The target was a glutaredoxin domain-containing protein from Chlorellaceae, possibly represented here by a single domain.

Target sequence: MGLGASRLTPEAMSAAKQLVDSTISGNKVVIFSKTYCPYCVKGKRALEKFLPKSKITAIELDGRNDGAAIQDYLLELTGGRSVPRVFIDGQFIGGGDDTDALARNGKLEVMLRNAGVL

Starting minibinder sequence: GLSDEELEEKIREALEEMREIRREKIEKLVEKRGGKLKKEEAERYYDLMVREVVLELVRGEPDFDELVERILSRISEEDREDFREEIEDFLGR

The predicted pose of the binder on its target:
């Protein structure tokens, strides 16, 4: 398995960057997710304590051909490629455990209110 | 914190929530292994994975590399590389 096994071209990374950046700038609450990942479910449940699903933009990477490229760009953007990666008003707030902790300590509600979704 | 009963309920909830995905993934894994892995064995591997991940979710600060290796240590050596992919995907990595 040489370097040719990599699926990450400059073009794929550029496309992932455009998708991620446009999604987080165009939507107040974004979660990059995999449908079956328990940490993603944890993050979604934390958000859903305050918001209907219709106000949460979930990008499910397990249904996308470019999912790996998106995770690699998320690594660059946030310091980690693991999903979930949660953004509020364009700002990265953490993964599933982080989002749950913010919900439990009251800070998530404040962030959502400041973003104008509550 | 959680009693054994509360923990088992969380595990049951996780398994129920993932029921259709679990079945699909087991079928794909058995097919990928070309008959070298029986359905019943794949079911045990997946249930073990869900249990161990739920335990780490309750604790709230997992060492994912240690968790992956702990799960893999409990399955047959010849199945570990393919099942590592399942664990990593399940964890969102």

All structures and binding outcomes described here were predicted by computer, and none was measured.

The first mutant, Val53Trp/Leu57Lys, lowered predicted affinity. In the binder's second helix, Leu57 had packed against the target's Pro38 and Tyr39, while Val53 only grazed them. The mutant could not be placed on the target with confidence. A bulky indole or a new charge may have disturbed this ring-lined patch, but the two effects could not be separated. The starting design remained the incumbent, the best design so far.

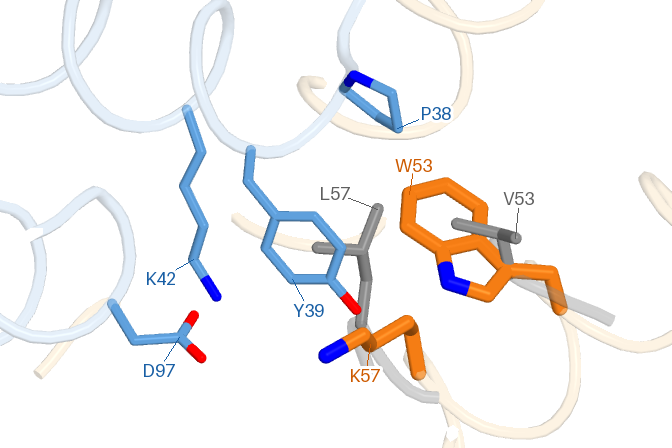
Val53Trp/Leu57Lys overlaid on the earlier pose near target Pro38, Tyr39, Lys42 and Asp97, with old side chains gray, new ones orange and target residues blue. Each close-up shows one of several predicted models, with close polar atoms joined by dashes; only those that persist from model to model count as bonds in the text.

With Met18Asn, in the first helix, predicted affinity rose sharply. Methionine had rested on the target's Tyr36, whereas the shorter asparagine only brushed Thr35 and Tyr36. The binder shifted, bringing its Ile11, Ala14 and Leu15 against target Pro38, Val41 and Tyr36, respectively. Binder Glu17 lost its salt bridge to target Arg45, and binder Asp89 let go of Tyr36. The benefit probably came from reseating the helix, since asparagine itself touched so little. This mutant became the incumbent.

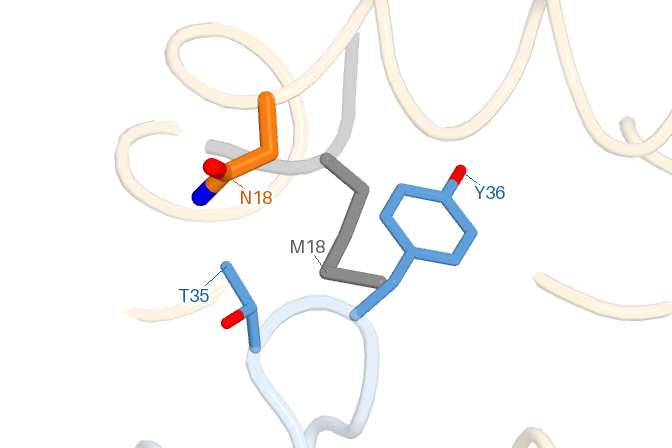
Met18Asn beside target Thr35 and Tyr36, with the previous binder overlaid on the mutant's pose.

Glu56Phe/Leu57Val raised predicted affinity further. Position 56 in the second helix made only glancing contact with target Tyr39, before and after. Val57 kept leucine's packing on target Pro38 and Tyr39, and its backbone accepted a hydrogen bond from target Lys42. Near the binder's N-terminus, the backbones of Leu2 and Ser3 bonded to target Arg104 and Arg45, respectively, and Glu6 formed a salt bridge with Arg45. Some packing on target Val41 and Tyr36 was lost. Neither substitution could be credited alone, and both were carried forward.

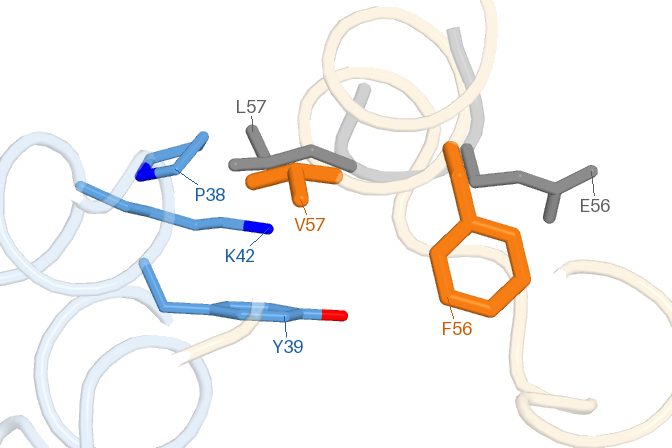
Glu56Phe/Leu57Val with target Pro38, Tyr39 and Lys42.

Predicted affinity fell steeply with Gly92Ser. This glycine in the binder's C-terminal tail had formed a backbone-to-backbone hydrogen bond with target Val83. The mutant adopted a different pose, in which serine bonded to target Asp100 instead. Glycine allows close approaches and backbone angles that other residues resist, so even a small side chain may have been too much here.

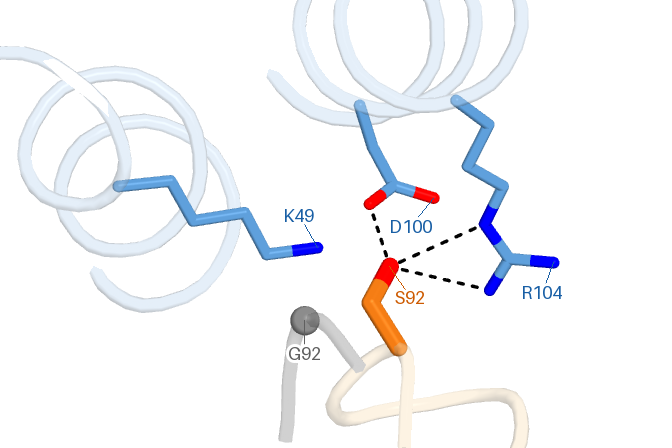
Gly92Ser with target Lys49, Asp100 and Arg104, the previous binder overlaid on the mutant's pose.

Leu7Gln also caused a large fall in predicted affinity. From the first helix, leucine had packed against the target's Val41, Lys42 and Arg45, and with glutamine no reliable pose emerged. Lysine and arginine have hydrocarbon stems beneath their charged tips, and a polar amide was probably a poor partner for that surface.

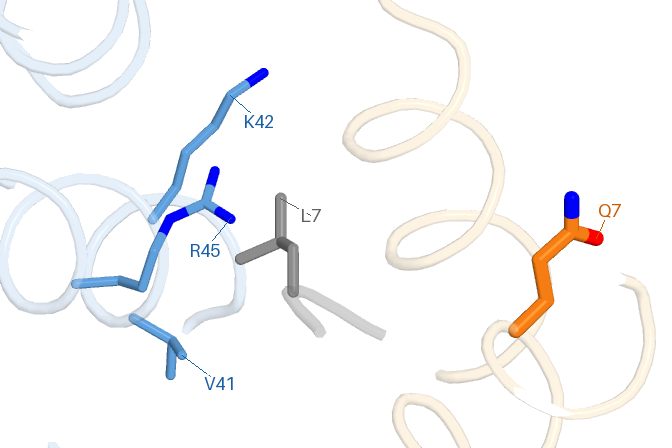
Leu7Gln overlaid on the earlier pose, with target Val41, Lys42 and Arg45.

For Ser3Glu/Phe90Tyr, predicted affinity dropped far below the incumbent's. In the fourth helix, Tyr90 retained phenylalanine's contact with target Pro38 and also reached target Tyr36. At the other end of the binder, Glu3 lost serine's backbone bond to target Arg45, while Leu2 and Glu6 came away from that arginine too. The loosened N-terminus may explain the fall, though either substitution could have caused it. Placing an acid near an arginine did not ensure a salt bridge.

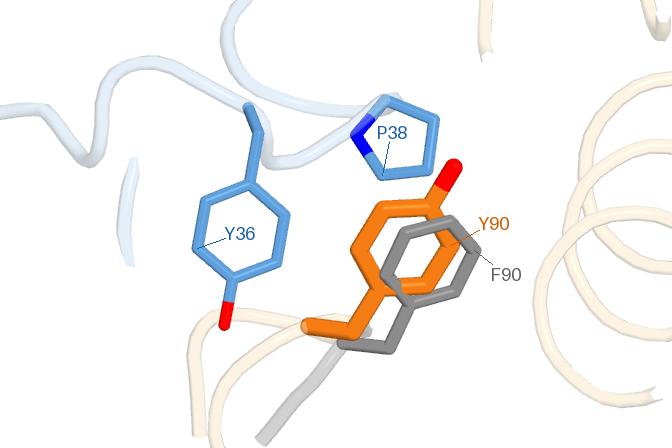
Phe90Tyr with target Tyr36 and Pro38.

Gly1Ala/Phe64Ile reduced predicted affinity greatly. The binder's first residue had no persistent target contact in either form. In the third helix, Ile64 touched target Pro38 as well as Tyr39, against which phenylalanine had packed. The pose shifted, and binder Ala14, Glu17 and Phe56 found new contacts with target Tyr36 or Pro38, but Leu2 and Ser3 lost their hold on the target's arginines. The new contacts apparently did not compensate, and the responsible substitution was unclear.

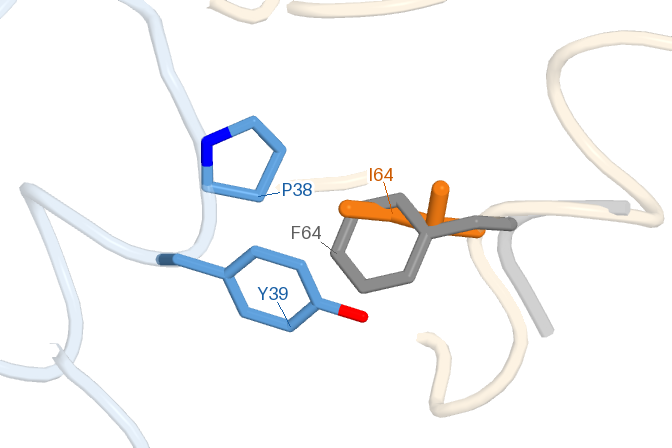
Phe64Ile with target Pro38 and Tyr39, the previous binder overlaid on the mutant's pose.

Asp89Met brought a steep decline in predicted affinity. In the incumbent, this fourth-helix aspartate formed a salt bridge with target Lys34, and both hydrogen-bonded to and packed against target Tyr36. The mutant had no dependable pose. Methionine could in principle lie against a tyrosine ring, but it could not pair with the lysine's charge, which was probably the important loss.

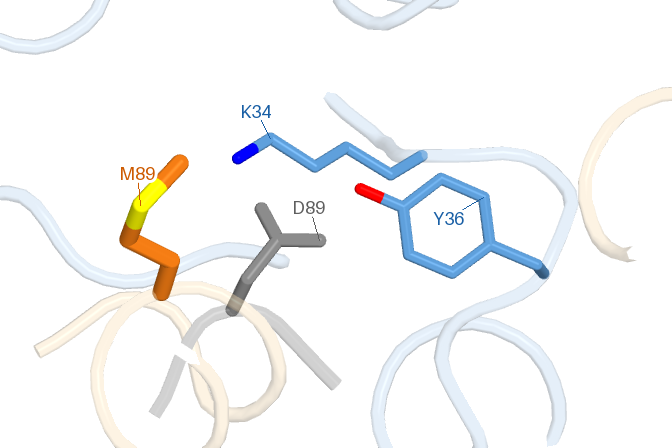
Asp89Met overlaid on the earlier pose, with target Lys34 and Tyr36.

Shortening a first-helix side chain through Ile11Val lowered predicted affinity. Isoleucine had packed on the target's Pro38 and Val41, whereas valine made no lasting contact. The binder shifted, gaining a contact between its Val53 and Pro38 but losing the backbone bonds from Leu2 and Ser3. Isoleucine's extra carbon seemed necessary to reach this nonpolar patch.

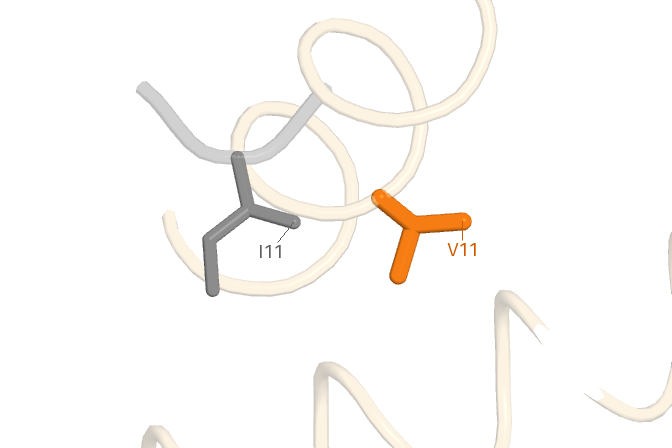
Ile11Val, with the previous binder overlaid on the mutant's pose and no target residue near enough to draw.

Predicted affinity fell a long way with Asn18Thr. In the current incumbent, Asn18 packed against target Thr35 and hydrogen-bonded to it, but the threonine mutant could not be docked convincingly. Being small and polar was evidently insufficient. Threonine branches close to the backbone and has less reach, which may have spoiled the fit.

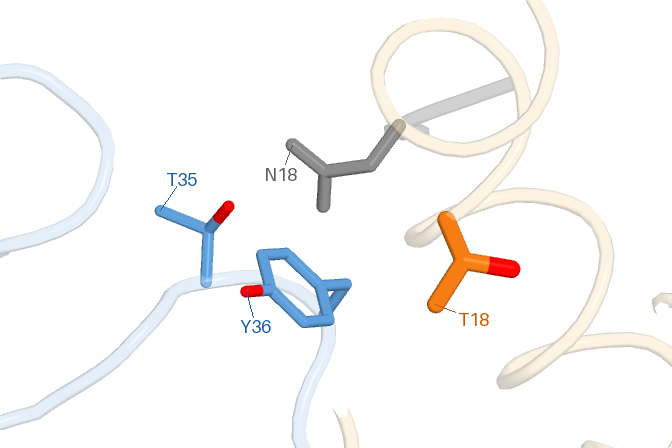
Asn18Thr overlaid on the earlier pose, with target Thr35 and Tyr36.

Asn18Glu/Val57Arg likewise cut predicted affinity severely, leaving no trustworthy pose. Glutamate put a longer, charged side chain where asparagine had met target Thr35. Arginine replaced the valine that lay on target Pro38 and Tyr39, bringing a positive charge close to target Lys42. Either could have been harmful. The result echoed the earlier lysine at position 57, although that too had come with a second substitution.

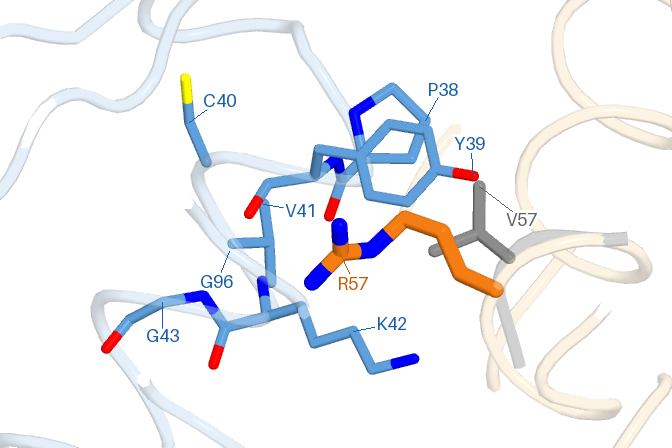
Val57Arg overlaid on the earlier pose, with target Pro38 through Gly43 and Gly96.

At the binder's last residue, Arg93Met produced a large drop in predicted affinity. Arg93 had hydrogen-bonded through its backbone to target Arg81, and the mutant's placement was uncertain. Methionine has the same backbone groups, so that contact alone did not explain the preference for arginine.

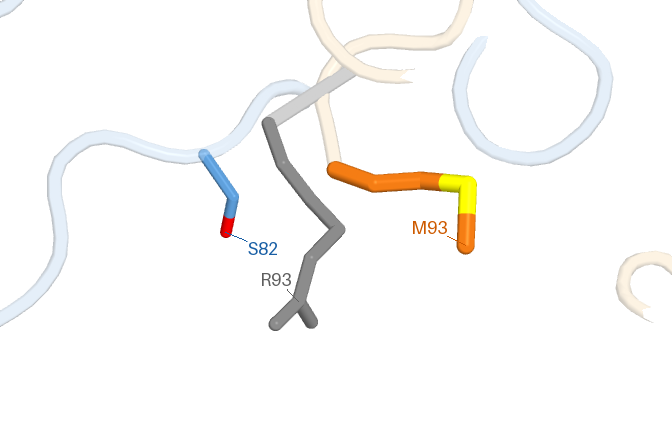
Arg93Met with target Ser82.

Gly92Trp sent predicted affinity sharply down. No credible pose remained to preserve glycine's backbone pairing with target Val83. With both a small and a very large replacement faring badly, the simplest inference was that the tail needed glycine's compactness or flexibility to lie against this target loop.

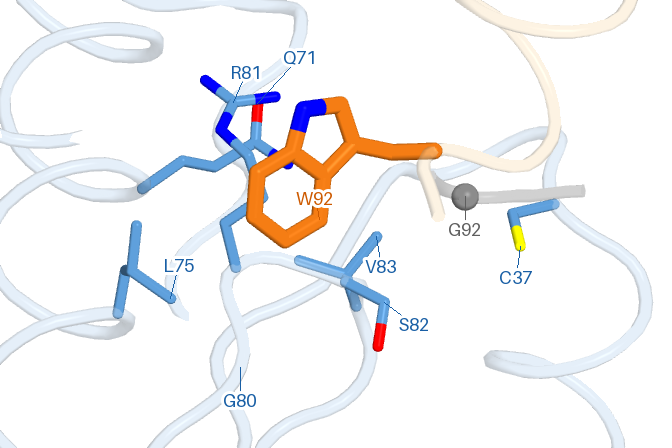
Gly92Trp overlaid on the earlier pose, with target Cys37, Gln71, Leu75 and Gly80 through Val83.

Predicted affinity was much lower with Leu7Ile. Isoleucine kept none of leucine's steady packing on target Val41, Lys42 and Arg45. As the pose shifted, binder Ser3 and Glu6 parted from Arg45, and binder Asn18 lost its bond to target Thr35. Taken with the glutamine result, this suggested that position 7 needed leucine's shape as well as its nonpolar character.

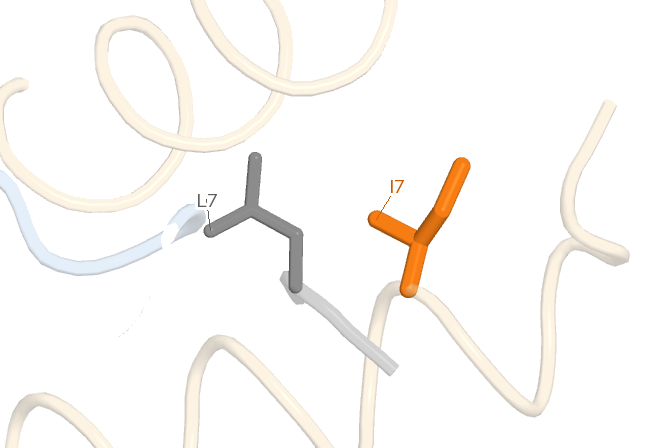
Leu7Ile, with the previous binder overlaid on the mutant's pose and no target residue within drawing range.

Asp89Ile resulted in a major fall in predicted affinity, and the complex could not be modelled with confidence. Like methionine, isoleucine removed the carboxylate that had engaged target Lys34 and Tyr36. Similar outcomes from differently shaped hydrophobic residues pointed to a need for aspartate's polar chemistry.

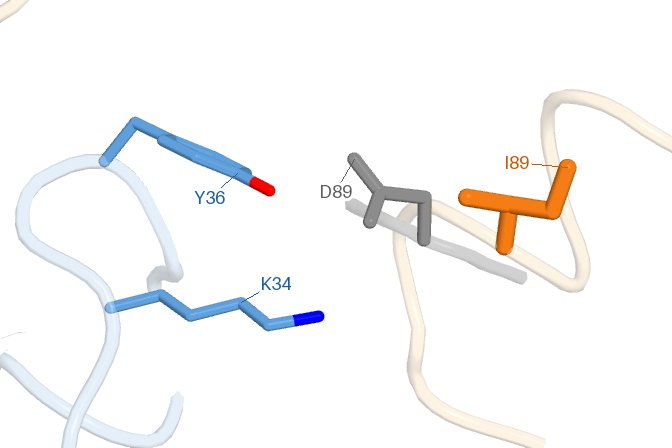
Asp89Ile overlaid on the earlier pose, with target Lys34 and Tyr36.

Predicted affinity rose with Phe64Lys. Lysine packed on target Tyr39 as phenylalanine had, showing that an aromatic ring was not required. Its flexible stem may have suited the tyrosine while leaving the charge in solvent. Elsewhere, binder Arg22 gained packing on target Tyr36, and the Gly92 backbone bonded to target Gln71. Binder Leu7 left target Val41, and the hydrogen bonds from Asn18 to target Thr35 and from Asp89 to Tyr36 disappeared, so these were apparently dispensable. The mutant became the incumbent.

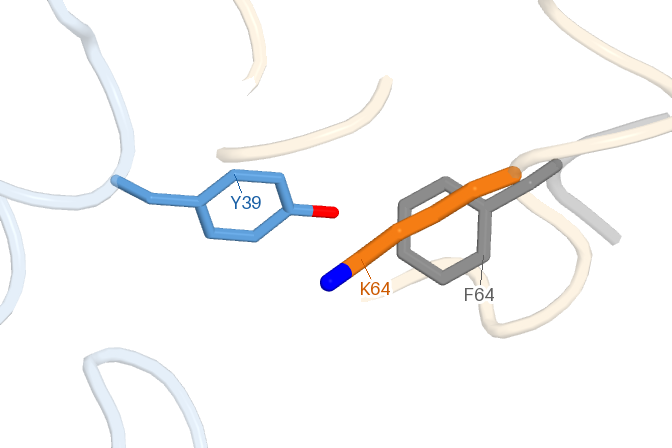
Phe64Lys with target Tyr39.

Arg84Lys left predicted affinity essentially unchanged. Neither side chain at this fourth-helix position touched the target consistently, and the positive charge was conserved, so there was probably little to gain or lose. The incumbent kept Arg84.

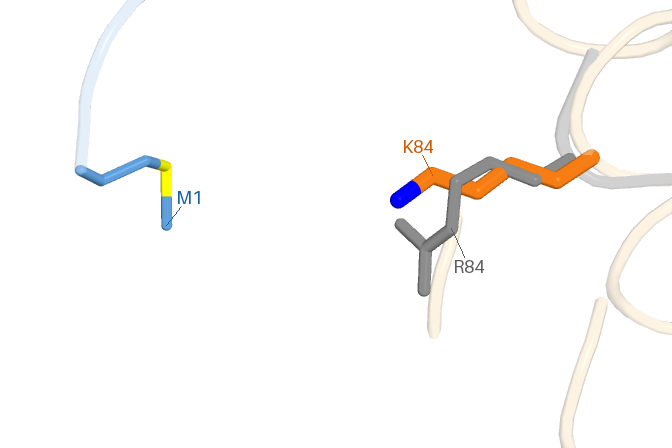
Arg84Lys with target Met1.

With Leu15Tyr, predicted affinity fell. Leucine had packed from the first helix onto target Tyr36, but the new tyrosine found no stable contact, and binder Arg22 also left that ring. Binder Asn18 and Asp89 regained their hydrogen bonds without rescuing the mutant. The larger, flatter side chain seemed to fit less well than leucine.

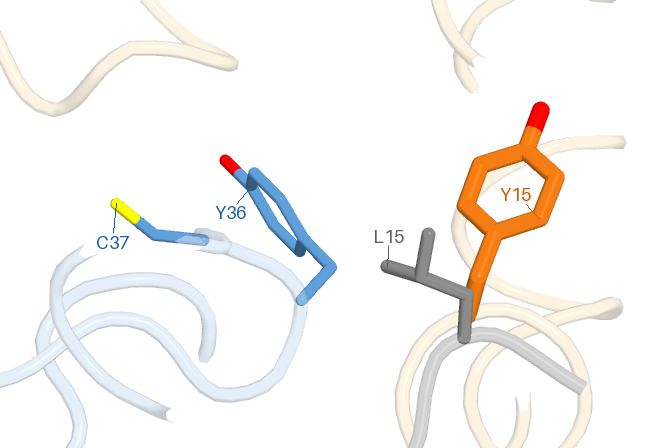
Leu15Tyr with target Tyr36 and Cys37.

Gly60His decreased predicted affinity. Glycine, in the loop after the second helix, had scarcely reached target Lys42. Histidine hydrogen-bonded to Lys42 and target Asp97 and packed on the latter, while binder Leu2 lost contact with target Lys49. The added contacts did not explain the decline, though replacing glycine may have strained the loop.

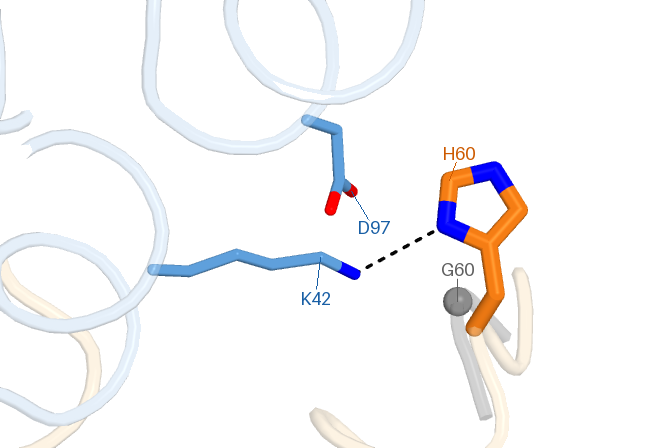
Gly60His with target Lys42 and Asp97.

The best design overall was therefore the incumbent carrying Met18Asn/Glu56Phe/Leu57Val/Phe64Lys. Its interface was modelled with confidence, and its predicted affinity was far above that of the starting design.

Final sequence: GLSDEELEEKIREALEENREIRREKIEKLVEKRGGKLKKEEAERYYDLMVREVVLFVVRGEPDKDELVERILSRISEEDREDFREEIEDFLGR

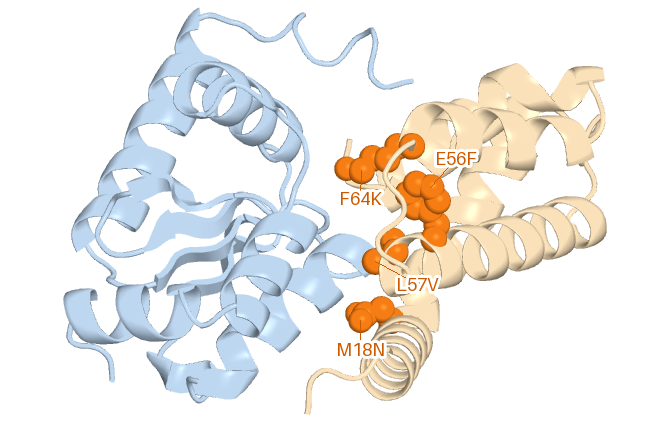
The final complex, with the target pale blue, the binder pale orange and side chains that differ from the start as orange spheres.

Taken together, the predictions favored closely fitted nonpolar side chains along the target's surface from Tyr36 to Arg45. On the binder's first helix, that meant Leu7 against Lys42 and Arg45, Ile11 against Pro38 and Val41, and Leu15 against Tyr36, with even conservative swaps at 7 and 11 proving costly. Asparagine was preferred at 18, where it outperformed methionine and threonine. Around the target's Pro38 and Tyr39, the favored binder had a compact valine at 57, introduced together with Phe56, and a lysine at 64.

The predictions also favored anchoring both ends of the binder. At the N-terminus, Leu2 and Ser3 lay against the target's basic patch around Arg45. At the C-terminus, Asp89 supplied an acid for the target's Lys34, Gly92 allowed backbone bonds to its Gln71 and Val83, and Arg93 was preferred to methionine beside its Arg81. The changes to avoid were a side chain at 92, a hydrophobic residue at 89, extra bulk at 15 or 60 and, less certainly, a positive charge at 57. New contacts tended not to help when they came at the expense of the N-terminal anchor.